User: A glutamate on one of the target's helices sits right beside a patch of leucines and alanines. The target is a helix-turn-helix transcriptional regulator from Pseudomonadota, possibly just one domain, and the binder is a nanobody.

Target: NVMSDKKEQPPKLTFGKHLARLRDIAGLTLRQVEEATGKDVSNAYLSQLENDKIAKPSPNVLHVLAGLYKTSYEDLMDRAGYLSAENARKAATFAVGDLTP

Starting nanobody: QVQLVESGGGLVQAGDSLTLSCAASGRTDSLWNMGWFRQHPGKEREFVASIFLPLGRTYYADSVKGRFTISRDDVKNMVYLQMNSLKPEDTAVYYCAAAPKFIRDFGPEEYDYWGQGTQVTVSS

The predicted pose of the binder on its target:
Amino acid sequence: NVMSDKKEQPPKLTFGKHLARLRDIAGLTLRQVEEATGKDVSNAYLSQLENDKIAKPSPNVLHVLAGLYKTSYEDLMDRAGYLSAENARKAATFAVGDLTP
Amino acid sequence: QVQLVESGGGLVQAGDSLTLSCAASGRTDSLWNMGWFRQHPGKEREFVASIFLPLGRTYYADSVKGRFTISRDDVKNMVYLQMNSLKPEDTAVYYCAAAPKFIRDFGPEEYDYWGQGTQVTVSS
Repeated sequence: NVMSDKKEQPPKLTFGKHLARLRDIAGLTLRQVEEATGKDVSNAYLSQLENDKIAKPSPNVLHVLAGLYKTSYEDLMDRAGYLSAENARKAATFAVGDLTP
Repeated sequence: QVQLVESGGGLVQAGDSLTLSCAASGRTDSLWNMGWFRQHPGKEREFVASIFLPLGRTYYADSVKGRFTISRDDVKNMVYLQMNSLKPEDTAVYYCAAAPKFIRDFGPEEYDYWGQGTQVTVSS
């Protein structure tokens, strides 16, 4: 039993593939997302987003999708790269205030 | 697995306002849609209003638009129907309904859970 077994690491999903997984879990097609959001998220935009063709995803769209998919808006914003500076300030604030717990 | 209980029905005069409440219990985190139907004597249940819980979007039958408002309290698992400018033709048994799925039309067949109904009577 000396064969090296390369254990699969957990799949590393791009941001777009993460969104596609959330939509699959929700059981919605691209058109159903457009309909359910009252066209706040178009079928075409979501398709491009899931295929990683949008360099800077709209925060408003991420807010709507977080609500629809029942997931954390903050997590989506972080995964999309929006929270780097705010996270650093927030983390510094928590480190000062969180010294008491 | 979900129970719905309506309250707030009663006898009122034309022009009055009335608020119905629907308390949901059980696996309420599985619900996508909640709404109200009503049934006039001898007729089929008809759609009144619905709310899509993930995004809070609301929908109304034409006959009540502008007079009725559906709302919710997610902490208390309550859905409300504020009925203003009531008319005798609003007299009916009002039912709360819920579905654990996305609904594209608001036929009664789309809803899985129903309350027992509360009577609203509007006199002239």

How do they meet?

Reply: Nothing here is measured; structures and effects alike are computed. With each chain numbered sequentially, the nanobody's Phe102 in CDR3 lies against that glutamate, Glu35, and the target's Leu28, Gln32 and Ala36. From CDR1, Trp32 covers target Ala26 and Leu28. From CDR2, Phe52, Pro54 and Leu55 gather around target Leu68. Each round makes replacements in the parent, the best nanobody so far.

User: What comes of Asp29→Phe, Phe52→Leu, Lys101→Arg and Arg104→Thr together?

Reply: Predicted affinity falls. In the parent, Phe52 rests on target Ala36 and Leu68, Asp29 grazes target Lys70, Arg104 brushes target Gln32 and Glu35, and Lys101 has no lasting contact. The variant cannot be placed reliably, and no single replacement can be blamed.

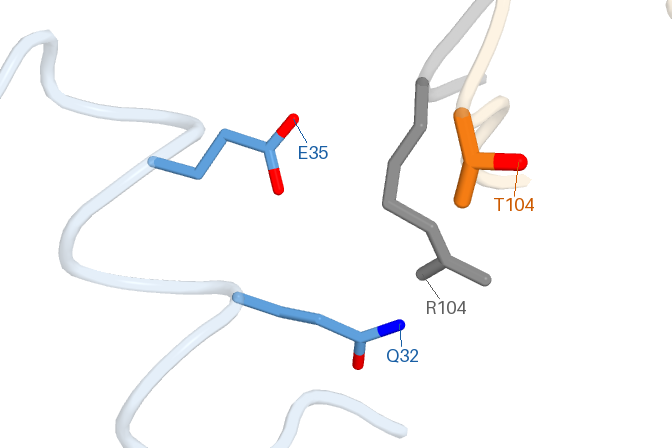
Arg104→Thr overlaid on the parent's pose near Gln32 and Glu35, with the old side chain gray, the new one orange and target residues blue. In every panel, a dashed line is a polar contact in that particular model; the text follows the consensus of the predictions, so the two can differ.

User: And Phe102→Val alone?

Reply: It is expected to reduce affinity, and the binding position becomes uncertain. Valine is hydrophobic but probably too short to span target Leu28, Gln32, Glu35 and Ala36 as the ring does.

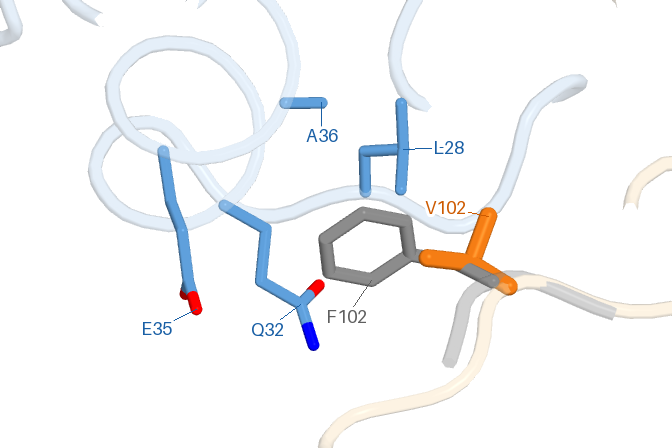
Phe102→Val overlaid on the parent's pose, with target Leu28, Gln32, Glu35 and Ala36.

User: What about Ala99→Ser, Pro100→Leu, Lys101→Arg and Arg104→Ser, all in CDR3?

Reply: The set is predicted to boost binding and becomes the parent. Positions 99 to 101 make no lasting contact before or after, while Ser104 brushes only target Glu35, where arginine also reached Gln32. The contacts don't explain the gain; a change in loop shape might.

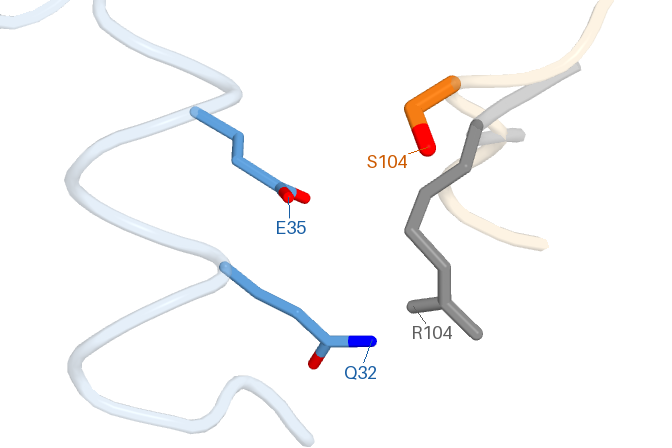
Arg104→Ser beside target Gln32 and Glu35.

User: How does Arg57→Asn with Phe102→His fare?

Reply: Predicted affinity falls sharply, with no dependable pose. Arg57 in CDR2 only skims target Ala36, Thr37 and Gly38 in the parent. Histidine, smaller and more polar than phenylalanine, may suit the patch at Leu28 and Ala36 poorly, though either replacement could be responsible.

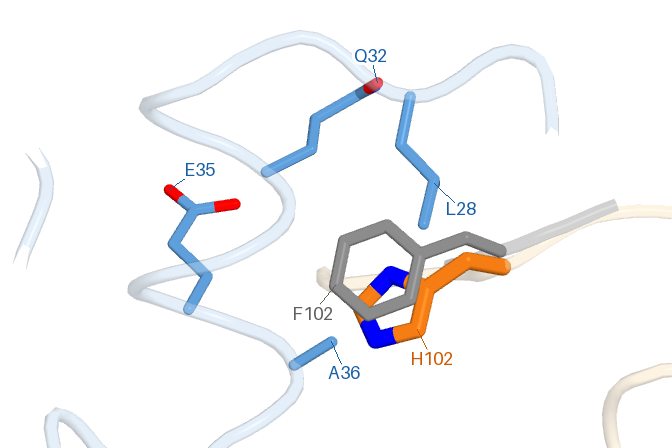
Phe102→His overlaid on the parent's pose, with target Leu28, Gln32, Glu35 and Ala36.

User: Leu31→Phe with Leu55→Ile?

Reply: The pair is predicted to diminish binding greatly, leaving the arrangement unresolved. Leu31 in CDR1 just reaches target Lys70, whereas Leu55 nestles among target Thr37, Val64, Gly67 and Leu68. Isoleucine branches nearer the backbone and may fit badly there, but it isn't tested alone.

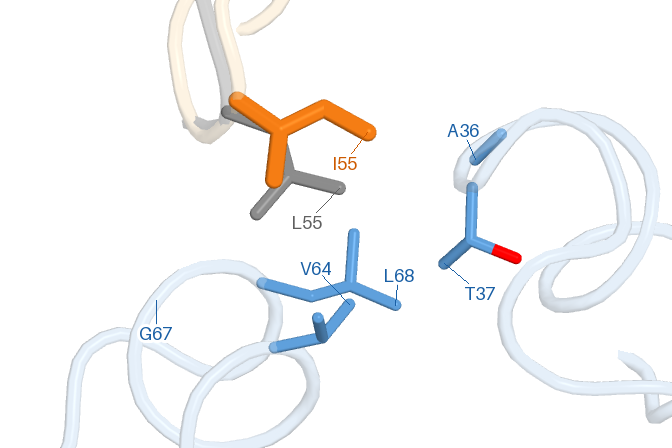
Leu55→Ile among target Thr37, Val64, Gly67 and Leu68.

User: What happens with Pro54→Ala and Phe102→Tyr?

Reply: They are expected to reduce affinity substantially, and no trustworthy complex emerges. Alanine removes the rigid proline ring that leans on target Leu68, while tyrosine adds a hydroxyl to the ring beside target Glu35 and Ala36. This round cannot separate their effects.

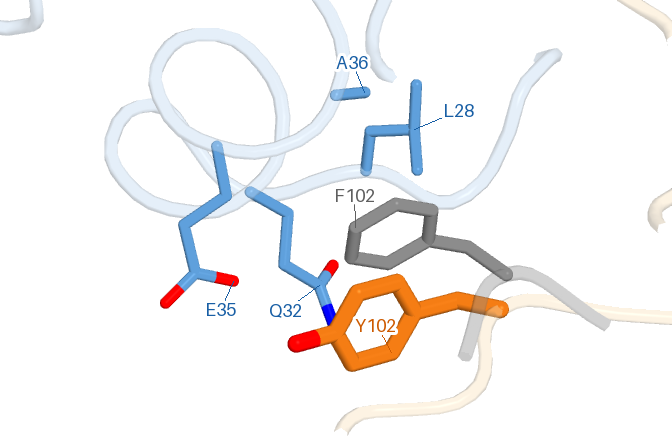
Phe102→Tyr overlaid on the parent's pose, with target Leu28, Gln32, Glu35 and Ala36.

User: And Asn33→Phe with Phe52→Leu?

Reply: Predicted affinity rises markedly, and both carry forward. Position 33 in CDR1 has no steady target contact either way. Leu52 keeps target Ala36 but gives up Leu68, and Ser104 gains a hydrogen bond to target Glu35. Perhaps the pair repacks the loops and seats them better; neither earns the credit alone.

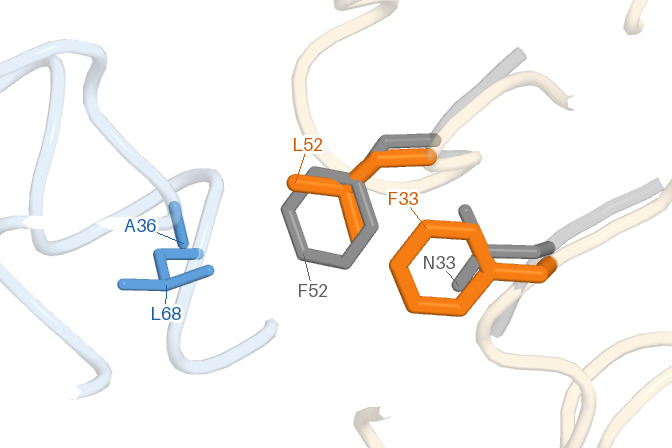
Phe52→Leu and Asn33→Phe, with target Ala36 and Leu68.

User: What does Tyr59→Phe do?

Reply: Predicted affinity is essentially unchanged, so the parent stays. Without its hydroxyl, this CDR2 residue loses faint contact with target Glu35 and Ala36, while Arg57 gains a hydrogen bond to the Glu35 backbone. The hydroxyl seems dispensable.

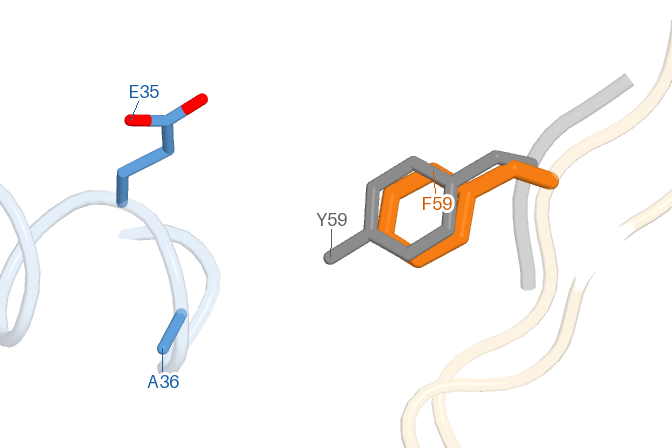
Tyr59→Phe near target Glu35 and Ala36.

User: Arg57→Thr with Phe102→Asn?

Reply: This is predicted to diminish binding severely, and the nanobody finds no convincing position. It loses both the long arginine now lying against target Thr37 and the ring over Leu28 and Ala36. Small, polar asparagine probably covers that patch poorly, though the two losses are entangled.

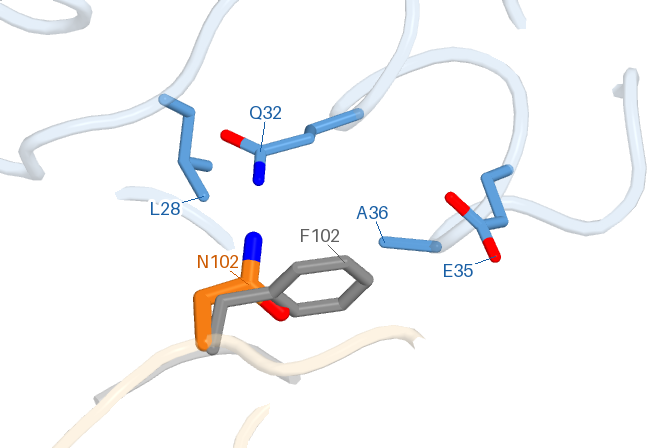
Phe102→Asn overlaid on the parent's pose, with target Leu28, Gln32, Glu35 and Ala36.

User: How about Ser104→Asn?

Reply: Predicted affinity falls steeply. Serine's hydrogen bond to target Glu35 gives way to a glancing contact. Asparagine can donate hydrogen bonds too, but its longer side chain apparently puts the donor in the wrong place.

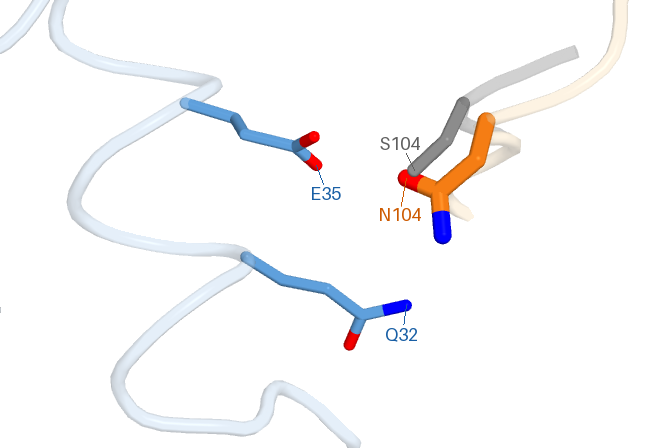
Ser104→Asn beside target Gln32 and Glu35.

User: And Pro54→Leu?

Reply: A large fall in affinity is predicted, with no reliable placement. In this parent, proline only lightly meets target Gly67, Leu68 and Lys70, so its value may lie in its compactness and its hold on the CDR2 backbone.

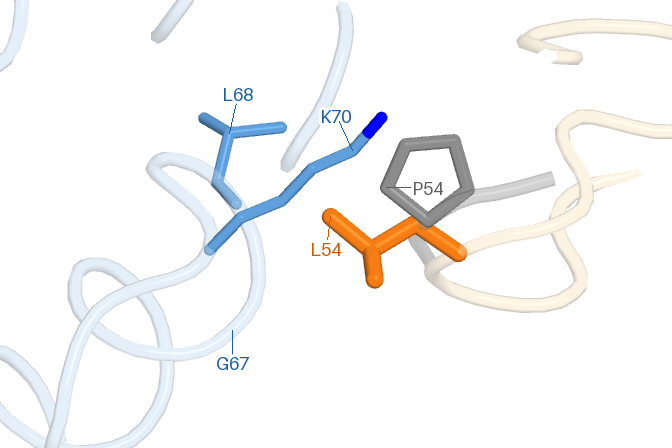
Pro54→Leu near target Gly67, Leu68 and Lys70.

User: Next door, Leu55→Asn?

Reply: It is expected to reduce affinity greatly, and the pose becomes doubtful. Leucine presses against target Thr37, Gly67 and Leu68. An amide of similar size would probably shed water on this largely nonpolar surface without finding compensating hydrogen bonds.

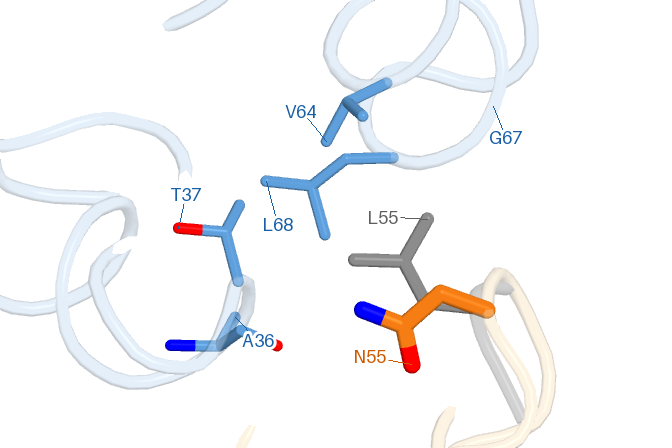
Leu55→Asn overlaid on the parent's pose, with target Thr37, Val64, Gly67 and Leu68.

User: What of Ser30→Ala with Leu55→Phe?

Reply: Again predicted affinity falls a long way, without a settled complex. Ser30 in CDR1 merely grazes target Lys70 in the parent. Phenylalanine may be too bulky for leucine's place by target Gly67 and Leu68, though a role for Ser30 can't be excluded.

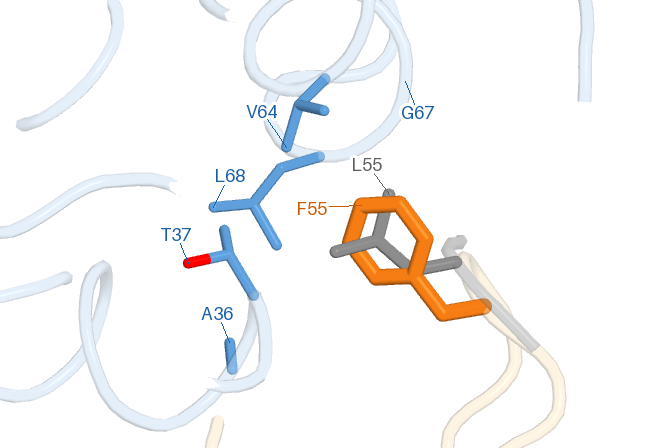
Leu55→Phe among target Thr37, Val64, Gly67 and Leu68.

User: How does Leu31→Asp turn out?

Reply: It is predicted to diminish binding considerably. Leucine's slight contact with target Lys70 becomes a hydrogen bond from the nanobody's backbone, so the contacts don't account for the loss. Leucine may help support CDR1, and an acid near a lysine guarantees nothing.

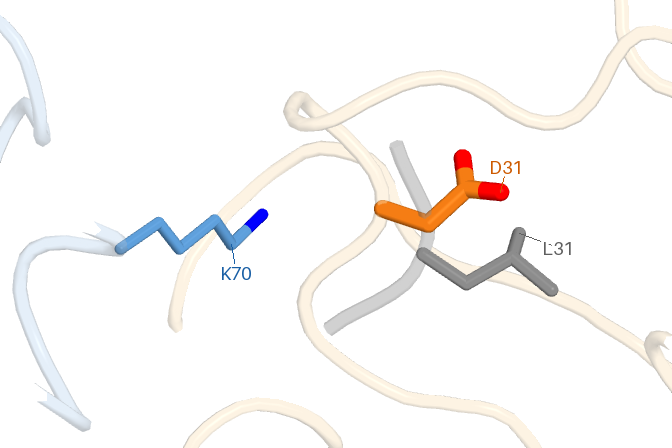
Leu31→Asp beside target Lys70.

User: And Phe102→Tyr by itself?

Reply: It is expected to enhance affinity and joins the parent. The ring still covers target Leu28, Gln32, Glu35 and Ala36, and the residue adds hydrogen bonds to Glu35 and the Ala36 backbone. A ring with a polar tip seems to suit this mixed surface. That casts suspicion on Pro54→Ala in the earlier pairing, although the parent has also changed since.

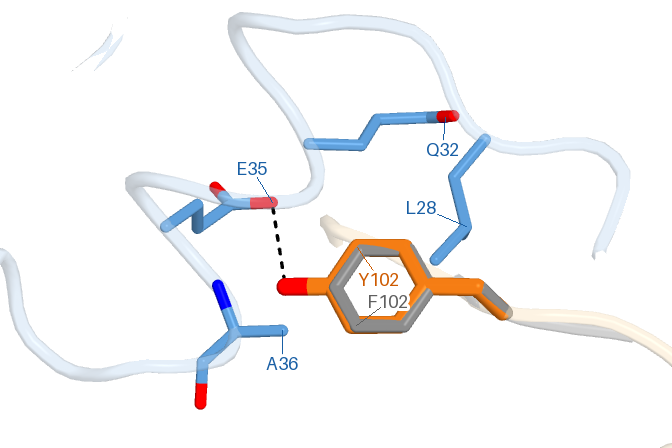
Phe102→Tyr with target Leu28, Gln32, Glu35 and Ala36.

User: What about Leu52→Trp?

Reply: Predicted affinity falls heavily, and no credible pose remains. Leucine sits against target Ala36, and tryptophan's double ring probably needs more room than the surrounding loops and target allow.

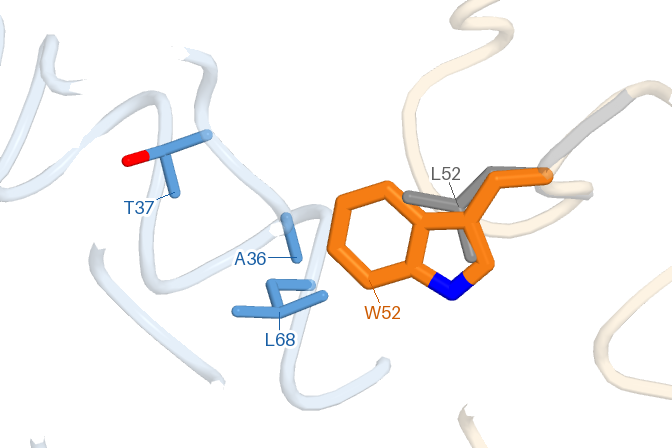
Leu52→Trp overlaid on the parent's pose, with target Ala36, Thr37 and Leu68.

User: Ser104→Lys?

Reply: That is expected to reduce affinity sharply. Despite its opposite charge, lysine makes no steady contact with target Glu35, so serine's hydrogen bond goes unreplaced. Leu55 also loses its contact with target Val64. Placement seems to matter more than charge here.

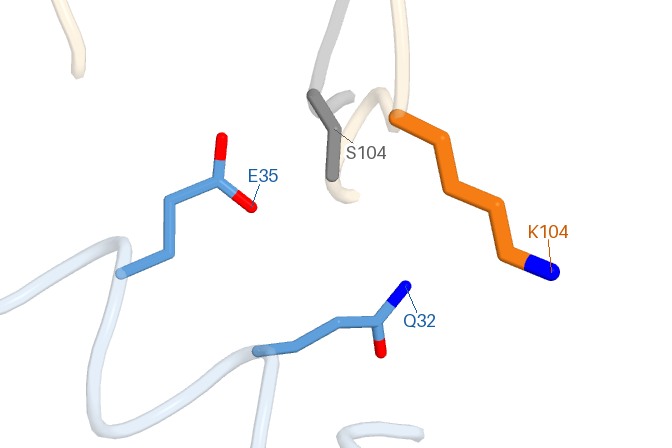
Ser104→Lys near target Gln32 and Glu35.

User: And Ser104→Tyr?

Reply: It is predicted to diminish binding by a wide margin. The ring lies against target Glu35 without serine's hydrogen bond, and the nanobody shifts. Tyr102 loses both its bond and its packing with Glu35, and Leu55 leaves target Val64. The extra bulk likely displaces the neighboring contacts.

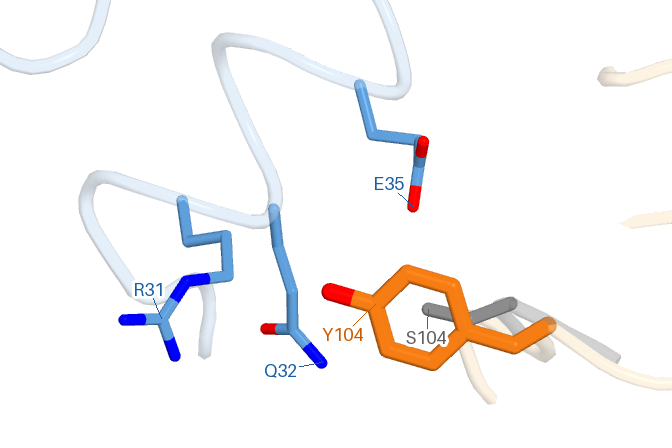
Ser104→Tyr with target Arg31, Gln32 and Glu35.

User: What happens with Leu31→Asp, Pro54→Asn, Leu55→Ala and Tyr102→Leu?

Reply: Predicted affinity falls drastically, and the complex is undefined. The set removes Leu31 near target Lys70, the proline against Leu68 and Lys70, most of the side chain reaching Thr37 and Val64, and tyrosine's ring and hydrogen bonds. Each could contribute.

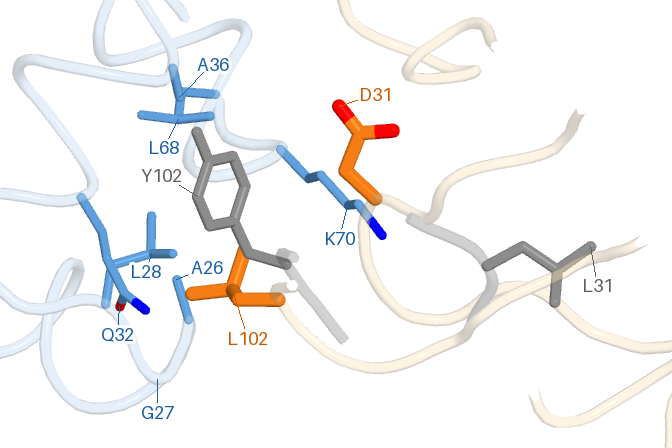
Tyr102→Leu and Leu31→Asp overlaid on the parent's pose, with target residues including Leu28, Gln32, Ala36 and Lys70.

User: Which design comes out best?

Reply: The one carrying Asn33→Phe, Phe52→Leu, Ala99→Ser, Pro100→Leu, Lys101→Arg, Phe102→Tyr and Arg104→Ser. Its predicted affinity is far above the start's, and its interface is modelled with confidence.

Final nanobody: QVQLVESGGGLVQAGDSLTLSCAASGRTDSLWFMGWFRQHPGKEREFVASILLPLGRTYYADSVKGRFTISRDDVKNMVYLQMNSLKPEDTAVYYCAASLRYISDFGPEEYDYWGQGTQVTVSS

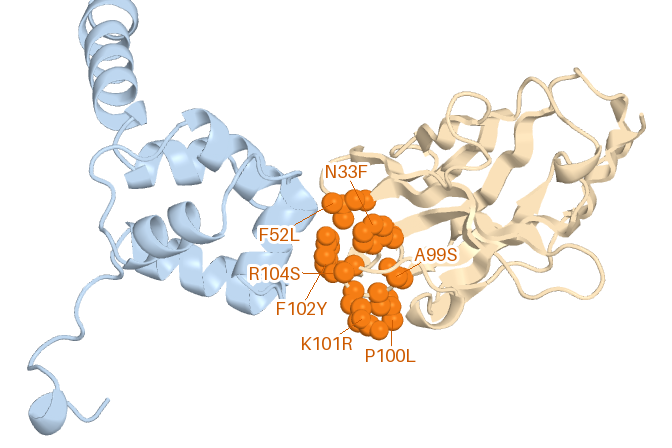
The final complex, with the target pale blue, the nanobody pale orange and side chains that differ from the start as orange spheres.

User: So what does this target want from a binder?

Reply: The predictions favor nonpolar cover for its hydrophobic patch and well-placed hydroxyls for its Glu35. At binder position 102 that means a ring over target Leu28 and Ala36, preferably tyrosine, and at 104 a small serine. CDR2 does best with Leu55 against target Thr37, Val64, Gly67 and Leu68, Pro54 beside it, and Leu52 on target Ala36, adopted together with Phe33. Trp32 covers target Ala26, Leu28 and Leu68, while Arg57 and Asp29's backbone bond to the target's Ala36 backbone and Lys70, respectively, though none of these three is tested alone.

The predictions disfavor valine at 102, larger residues at 104, tryptophan at 52, leucine at 54, asparagine at 55 and aspartate at 31. They also caution against adding a charge simply because the target offers the opposite one nearby.